The target was the chloroplastic NAD(P)H-quinone oxidoreductase subunit I from the Terrabacteria group, possibly a single domain of it.

Target sequence: MAKVTINEDACKGCGLCTTACPKGIVKIAEERLNVKGFRPAEVVDMDKCIGCAFCATICPDAVIKVEK

Starting nanobody sequence, numbered sequentially along the chain: EVQLLESGGGEVQPGGSLRLSCAASGFTSSIKAMSWYRQAPGKQREWVSTIFYDGRTPYAESVKGRFTISRDNAKNTLYLQMSSLRAEDTAVYYCAAHELDYDGYYYGYGKPKIYWGQGTLVTVKP

The predicted pose of the binder on its target:
Amino acid sequence: MAKVTINEDACKGCGLCTTACPKGIVKIAEERLNVKGFRPAEVVDMDKCIGCAFCATICPDAVIKVEK
Amino acid sequence: EVQLLESGGGEVQPGGSLRLSCAASGFTSSIKAMSWYRQAPGKQREWVSTIFYDGRTPYAESVKGRFTISRDNAKNTLYLQMSSLRAEDTAVYYCAAHELDYDGYYYGYGKPKIYWGQGTLVTVKP
């Protein structure tokens, strides 16, 4: 089962990972802010993750880890 | 060593078309995607489009329907076909290659790397 971990406190909320996910399960938090004041990325349905790592690939801040 | 060289920029009238090219060399199997970014004078660099190795090609909303990203794998060349150009598309356009090392189970923090080209200027006259 694949697992995605996002370092939310380092995420600047750019949203590129949401465009990268073929399953549409990576979203930017609607209201929640991290300690730096940004809306972080989050995974909303981990059971659908296929472990492709495209989200980690595109992330300019290198805050995403993918385990297969 | 990964090297990227953009070409095809120039001046164009509003409504015109232009095709950008990015010649790539030094790629490894760890290169997973290529992108176009752009930067207008005094502005932050802005994502335009990405092509992933699975063939998906997301676009920024501001260019969707007007720009097409593509790649010729035999020539290792990335393209951006731009049409219906507007003055707000004026920018230096950068090619980027996205590297992500994979060690069998795990992609992690600090492993992703983005390689950048030098940029090519596109000017759309007012």
């Amino acid at each position: 089962m694949a697992k995605v971990t996002i370092n939310e406190d380092a995420c600047k909320g750019c949203g590129l990972c949401t465009t990268a996910c073929p399953k549409g399960i990576v979203k930017i938090a609607e209201e929640r802010l991290n300690v730096k004041g940004f809306r972080p990325a989050e995974v909303v349905d981990m059971d659908k993750c296929i472990g492709c790592a495209f989200c980690a690939t595109i992330c300019p801040d290198a805050v995403i880890k993918v385990e297969k | 060593e990964v090297q990227l060289l953009e070409s095809g920029g120039g001046e164009v009238q509003p409504g015109g078309s232009l095709r950008l090219s990015c010649a790539a060399s030094g790629f490894t199997s760890s290169i997973k995607a290529m992108s176009w970014y752009r930067q207008a004078p005094g502005k932050q660099r802005e994502w335009v489009s990405t092509i992933f190795y699975d063939g998906r090609t997301p676009y920024a909303e501001s260019v969707k329907g007007r720009f097409t990203i593509s790649r010729d794998n035999a020539k290792n060349t990335l393209y951006l076909q731009m049409s219906s150009l507007r003055a707000e598309d004026t920018a230096v356009y950068y090619c980027a290659a996205h590297e992500l090392d994979y060690d069998g189970y795990y992609y992690g923090y600090g492993k992703p790397k983005i390689y950048w080209g030098q940029g090519t200027l596109v000017t759309v006259k007012p």

All structures and effects on binding were predicted by a computational model, and none was measured.

The first design combined Arg56Ala in the binder's CDR2 with Tyr105Arg in CDR3. Arg56 had hydrogen-bonded to the backbone of target Ala20 and lain against Pro22 and Phe54, whereas Tyr105 had only grazed target Val66, Glu67 and Lys68. Predicted affinity decreased sharply, and no reliable complex emerged. Losing the arginine's contacts was a plausible cause, although the two changes were not separated.

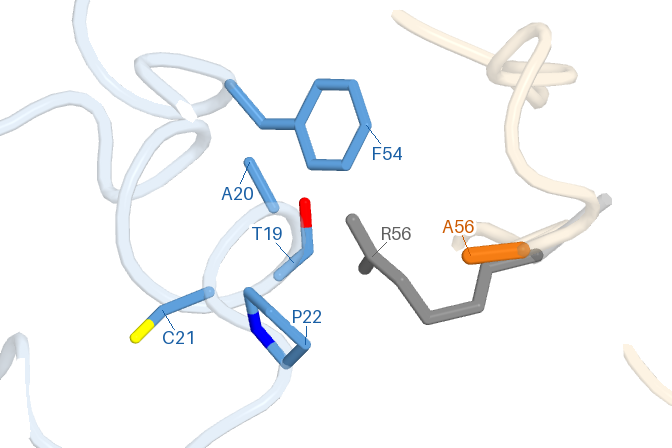
Arg56Ala laid onto the earlier pose, with the old side chain gray, the new one orange, and target Thr19, Ala20, Pro22 and Phe54 blue. Dashes in these pictures mark polar contacts in a single prediction; the text counts only contacts that most of the models share.

The second design paired Arg56Asn with Lys32Ile, which replaced a CDR1 lysine resting on target Thr57. By the model, it was far less likely to bind than the starting nanobody, and its placement was uncertain. Asparagine can donate hydrogen bonds but may have been too short to reach the target backbone; Lys32Ile could also have contributed.

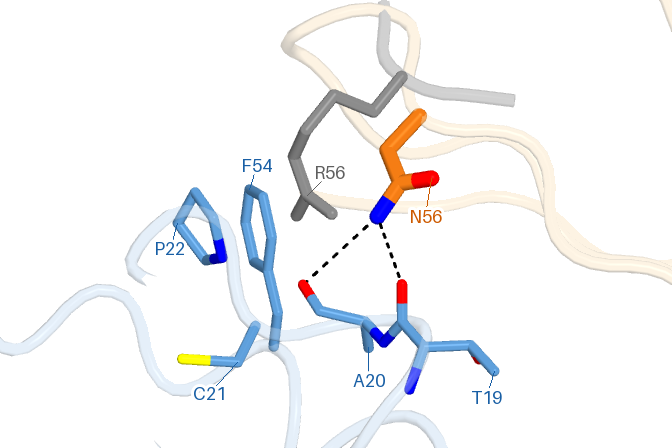
Arg56Asn beside target Thr19, Ala20, Pro22 and Phe54.

Ala33His and Leu100Arg altered two binder residues near target Thr57, which the alanine had brushed and the leucine had packed against. The pair was expected to reduce affinity greatly. No dependable pose was found, but two larger, polar side chains may have been hard to accommodate around one threonine.

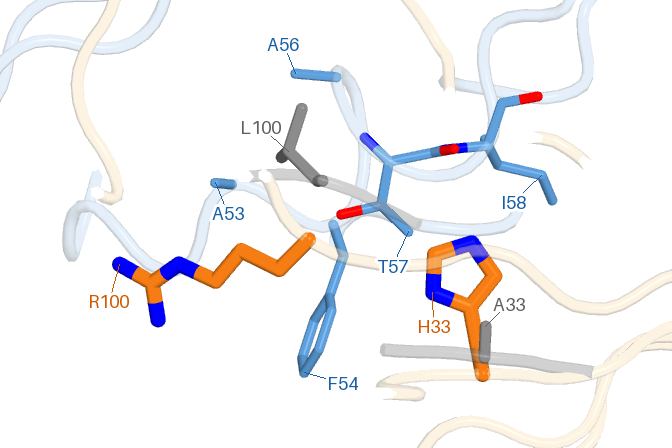
Leu100Arg and Ala33His laid onto the earlier pose, near target Ala56, Thr57 and Ile58.

Next came Tyr53Thr, at a CDR2 position without steady target contact, and Leu100Ile, at the CDR3 leucine on target Thr57. Predicted affinity increased, and both changes were carried forward in the best design so far. Ile100 touched target Ala56 as well as Thr57, while Thr53 grazed target Phe54. Binder Arg56 left Phe54 and added a hydrogen bond to the backbone of target Thr19, and binder Lys32 and Tyr107 reached target Phe54 and Lys68, respectively. The gain may have reflected these scattered adjustments, and neither change could be credited alone.

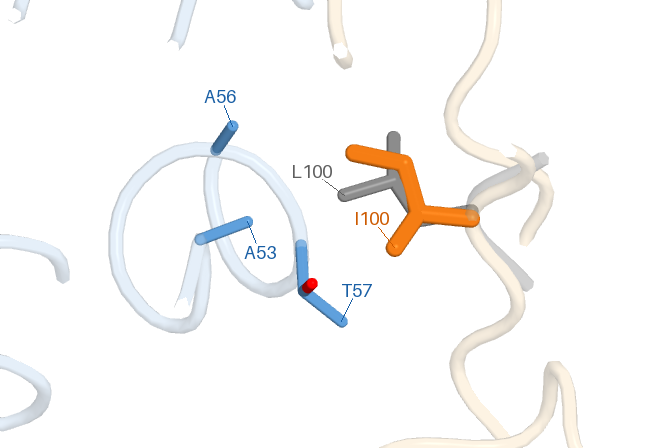
Leu100Ile with target Ala53, Ala56 and Thr57.

Tyr107Asp replaced a CDR3 tyrosine that had contacted target Ala53, Val66 and Lys68 and shared a backbone hydrogen bond with Val66. A large decrease in predicted affinity followed. The pose shifted, Asp107 held no steady contact, and binder Tyr106 lost target Lys65 and Glu67. A short, charged side chain probably could not supply the packing that had steadied this loop.

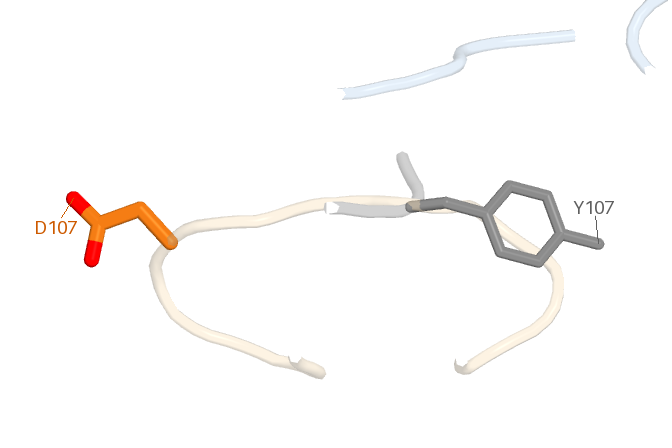
Tyr107Asp with the old binder laid onto the new pose and no target residue near enough to draw.

His98Ile changed a CDR3 residue that lay against target Ile58. The model rated this design much less likely to bind and could not place it with confidence. Despite the hydrophobic partner, the position may have needed histidine's flat ring or its polarity.

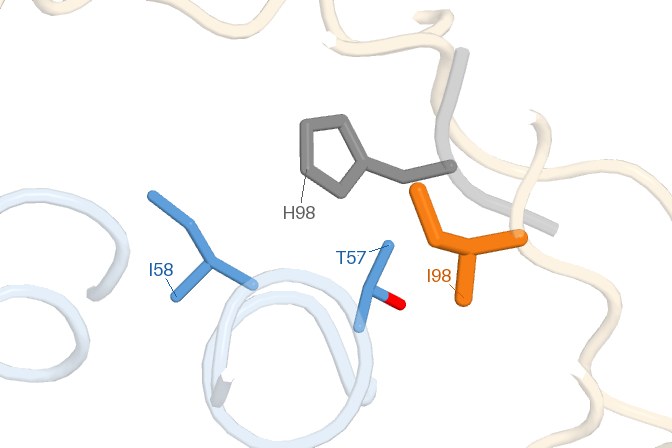
His98Ile beside target Thr57 and Ile58.

Thr50Ile and Tyr106Phe each removed a hydroxyl group from the binder, where Thr50 had touched target Ile58 and Tyr106 had touched target Lys65 and Glu67. Together they were expected to reduce affinity. Both new residues kept those partners, but binder His98 lost Ile58. The bulkier Ile50 may have displaced it, or the charged target residues may have preferred tyrosine.

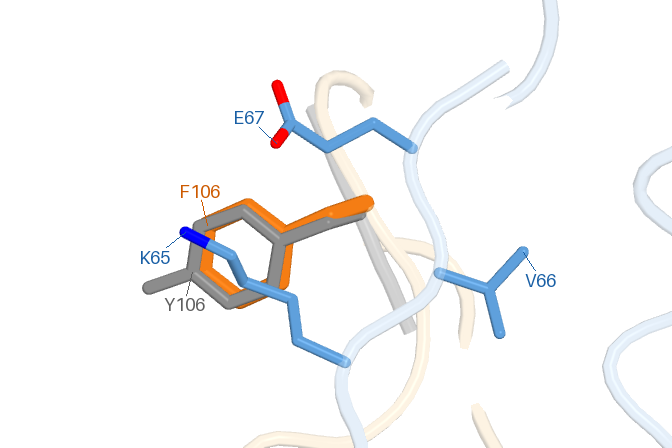
Tyr106Phe with target Lys65, Val66 and Glu67.

Another design joined Tyr106Trp to Phe52Lys, replacing a CDR2 ring that had rested on target Ala20 and Phe54. Predicted affinity fell steeply, leaving no trustworthy pose. A charge on this nonpolar patch was a likely liability, though the larger tryptophan could not be excluded.

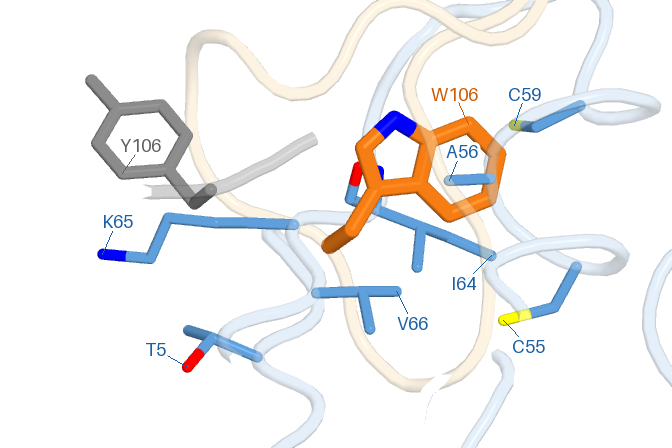
Tyr106Trp laid onto the earlier pose, with target residues including Ile64, Lys65 and Val66.

Asp54Gly removed a CDR2 side chain that had leaned on target Phe54. By the model, the design was less likely to bind. Gly54 made no steady contact, and binder Lys32, His98 and Tyr102 lost target Phe54, Ile58 and Lys68, respectively. Glycine's flexibility may have loosened the fit beyond its own loop.

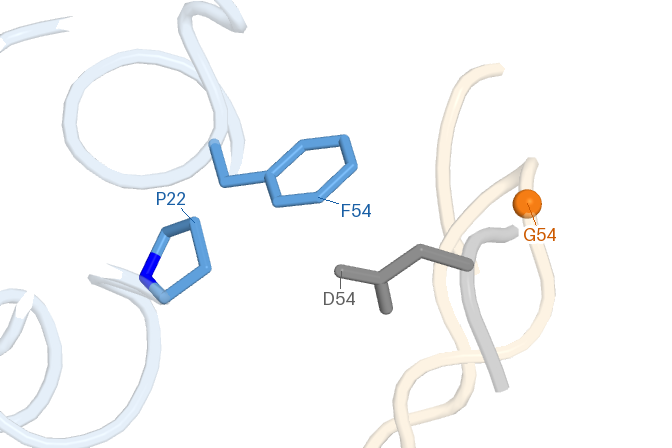
Asp54Gly near target Pro22 and Phe54.

Ser35Gly was then combined with Arg56Gly. The serine had scarcely reached target Ile58, while the arginine had bonded to the backbone of target Thr19 and Ala20 and touched Pro22. These changes were expected to reduce affinity severely, and the binding mode was unresolved. Glycine could not replace the arginine's side-chain hydrogen bonds, which probably contributed.

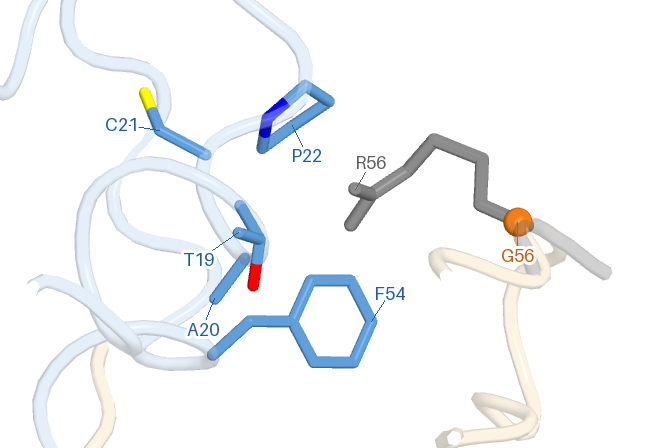
Arg56Gly laid onto the earlier pose, near target Thr19, Ala20 and Pro22.

Asp54Thr returned to the binder aspartate lying on target Phe54. Predicted affinity decreased greatly, although Thr54 still touched that ring. The contacts did not explain the result; taken with Asp54Gly, it suggested that aspartate's charge or its influence on loop shape mattered.

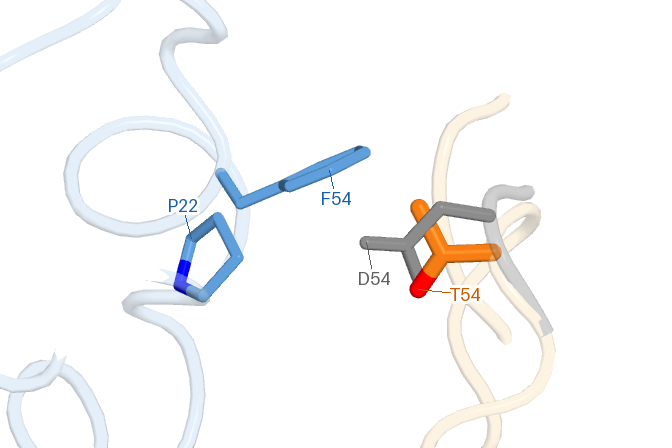
Asp54Thr near target Pro22 and Phe54.

Pro58Tyr replaced the CDR2 proline that sat against target Thr19. Binding became far less likely, by the model, and no convincing complex was obtained. The site may have been too tight for tyrosine, or may have depended on proline's rigid backbone.

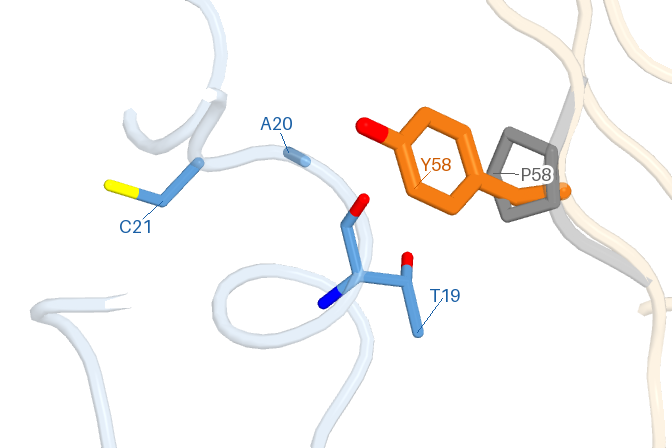
Pro58Tyr laid onto the earlier pose, beside target Thr19, Ala20 and Cys21.

Phe52Ser and Arg56Ser shortened two binder residues that together had covered target Thr19, Ala20, Pro22 and Phe54. Predicted affinity dropped sharply, with no reliable pose. Two serines presumably supplied neither the ring's nonpolar surface nor the arginine's reach.

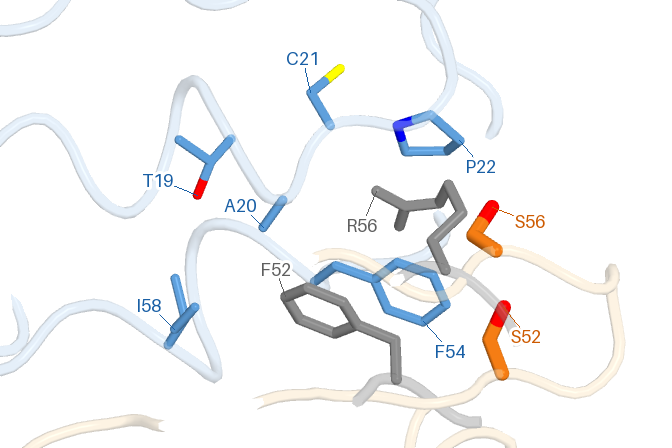
Arg56Ser and Phe52Ser with target Thr19, Ala20, Pro22, Phe54 and Ile58.

Ile100Leu restored the original binder residue beside target Ala56 and Thr57, while Tyr107Ser removed the ring lying on target Ala53, Val66 and Lys68. The combination was expected to reduce affinity. Leu100 kept both contacts, but Ser107 had no steady partner, and binder Tyr106 again lost target Lys65 and Glu67. The resemblance to Tyr107Asp pointed to the missing ring as the likelier cause.

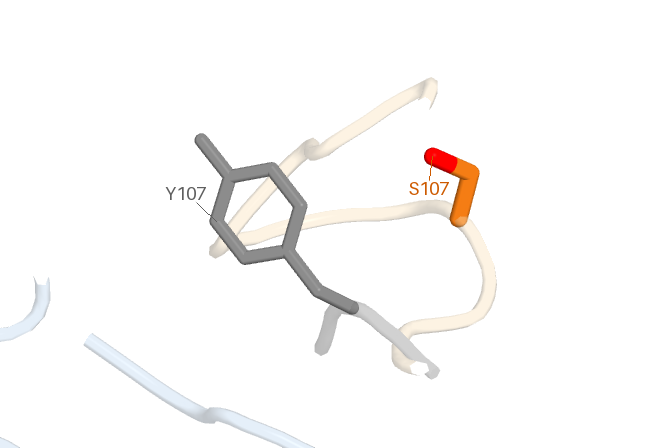
Tyr107Ser with the old binder laid onto the new pose and no target residue within drawing range.

Ile100Glu was tried with Tyr109Trp. The isoleucine had touched target Ala56 and Thr57, and the tyrosine had lain along target Val63, Ile64 and Lys65. Predicted affinity decreased. Trp109 reached target Thr5, Ile6 and Asn7 and formed a backbone hydrogen bond with Ile64, but Glu100 only brushed Thr57. Lost nonpolar packing at position 100 may have outweighed anything the tryptophan offered.

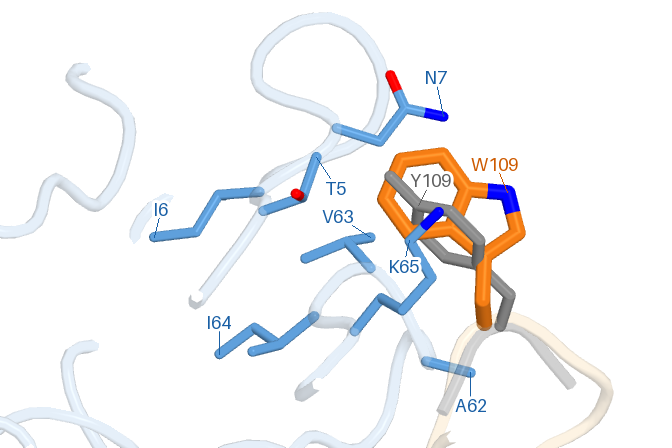
Tyr109Trp with target Thr5 to Asn7 and Ala62 to Lys65.

Lys32Ile and Asp54Gly together altered two binder residues on target Phe54, the lysine having also touched Thr57. The model found this design much less likely to bind. Ile32 retained both partners, Gly54 had no steady one, and binder Ile100 lost target Ala56 and Thr57. Because the penalty exceeded that of Asp54Gly alone, lysine appeared preferable at position 32, at least alongside that glycine.

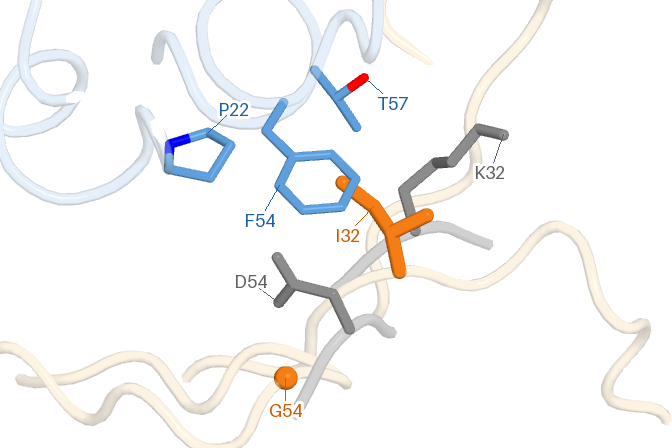
Lys32Ile and Asp54Gly with target Pro22, Phe54 and Thr57.

Gly108Ser added a small polar side chain to a CDR3 position that had only skimmed target Ile64 and Lys65. It was expected to enhance affinity greatly, and was carried forward in the best design so far. Ser108 lay against target Glu67, and its neighbours rearranged. Binder Tyr102 and Tyr107 gained hydrogen bonds to the backbone of target Lys68, binder Tyr109 took over target Ala53 from Tyr107, and binder Tyr106 released target Lys65 and Glu67. Serine, being less flexible than glycine, may have favored a loop shape that paired better with the target's terminal strand.

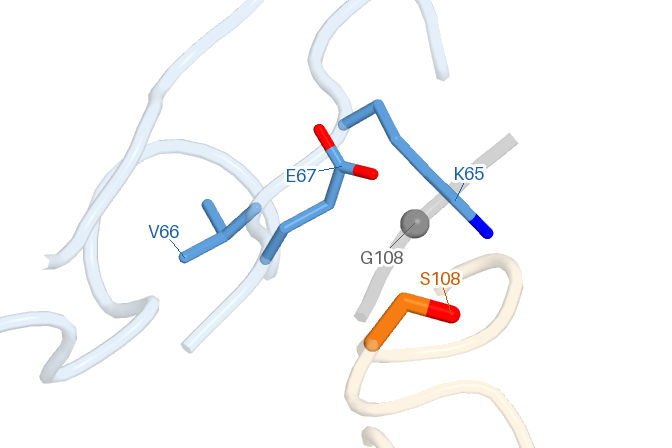
Gly108Ser with the old binder laid onto the new pose, beside target Lys65, Val66 and Glu67.

On this background, Pro112Ile replaced a CDR3 proline nestled against target Ala56, Thr57 and Ala62. Predicted affinity decreased steeply. Ile112 kept the two alanines, but despite some new contacts elsewhere, both recently gained bonds to target Lys68 disappeared, as did the contact of Ser108 with target Glu67. Proline had probably helped hold the loop in register.

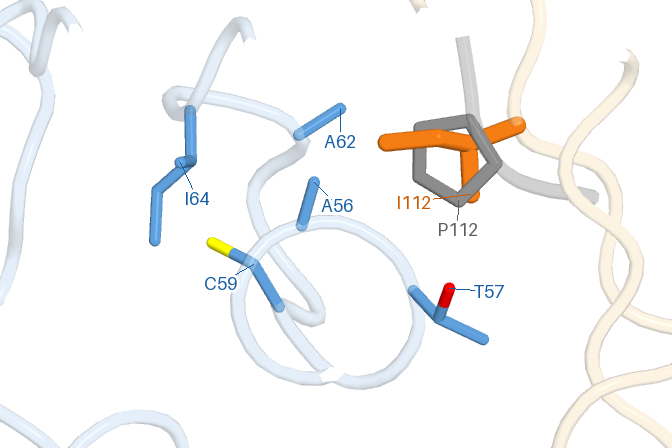
Pro112Ile among target Ala56, Thr57, Cys59, Ala62 and Ile64.

Gly110Asp put an acidic side chain where the binder had made only glancing contact with target Lys65. By the model, binding was far less likely than for the best design so far. Asp110 did touch Lys65, but binder Tyr109 lost its hydrogen bond to that residue and its packing on target Lys68, and binder Tyr102 lost its bond to Lys68. Glycine's small size or backbone freedom seemed to matter more than a possible charge pair.

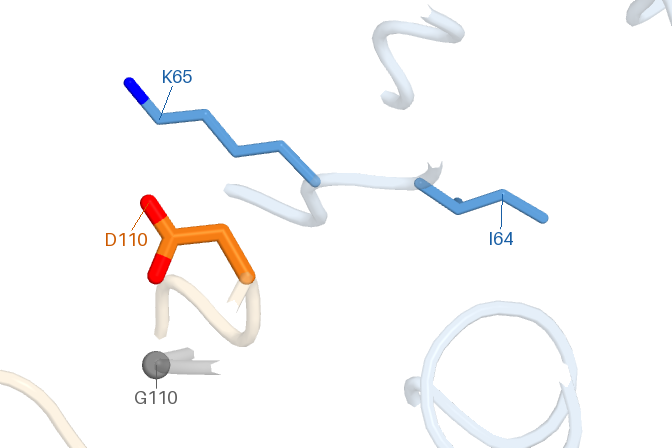
Gly110Asp beside target Ile64 and Lys65.

The best design overall carried Tyr53Thr, Leu100Ile and Gly108Ser, and its predicted affinity was far higher than that of the starting nanobody, with a confidently modelled interface.

Final sequence: EVQLLESGGGEVQPGGSLRLSCAASGFTSSIKAMSWYRQAPGKQREWVSTIFTDGRTPYAESVKGRFTISRDNAKNTLYLQMSSLRAEDTAVYYCAAHEIDYDGYYYSYGKPKIYWGQGTLVTVKP

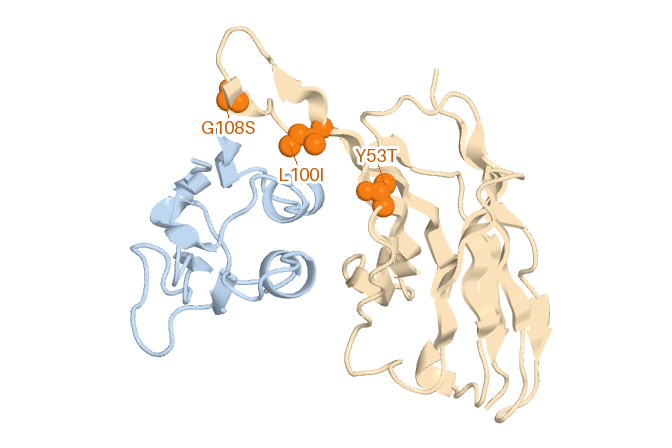
The final complex, with the target pale blue, the binder pale orange and the changed side chains as orange spheres.

Taken together, the predictions favored a binder that covered the target's largely nonpolar helical surface and hydrogen-bonded to its exposed backbone. In CDR2, this meant aromatic Phe52 on target Ala20, Phe54 and Ile58, the long donor Arg56 at the backbone of target Thr19 and Ala20, compact Pro58 on target Thr19, and Asp54 beside target Phe54, although positions 52 and 56 were only tested in paired changes. Binder Lys32, His98, nonpolar Ile100 and rigid Pro112 completed the cover from target Ala53 to Ala62. Along target Lys65 to Lys68, the model preferred a CDR3 with tyrosines at 102, 107 and 109, a small serine at 108 and glycine at 110. It disfavored designs that shortened the arginine or the contacting aromatic residues, put new charges on nonpolar contacts, or replaced either of these prolines, and a new local contact did not compensate when the hydrogen bonds along the target's terminal strand were disturbed.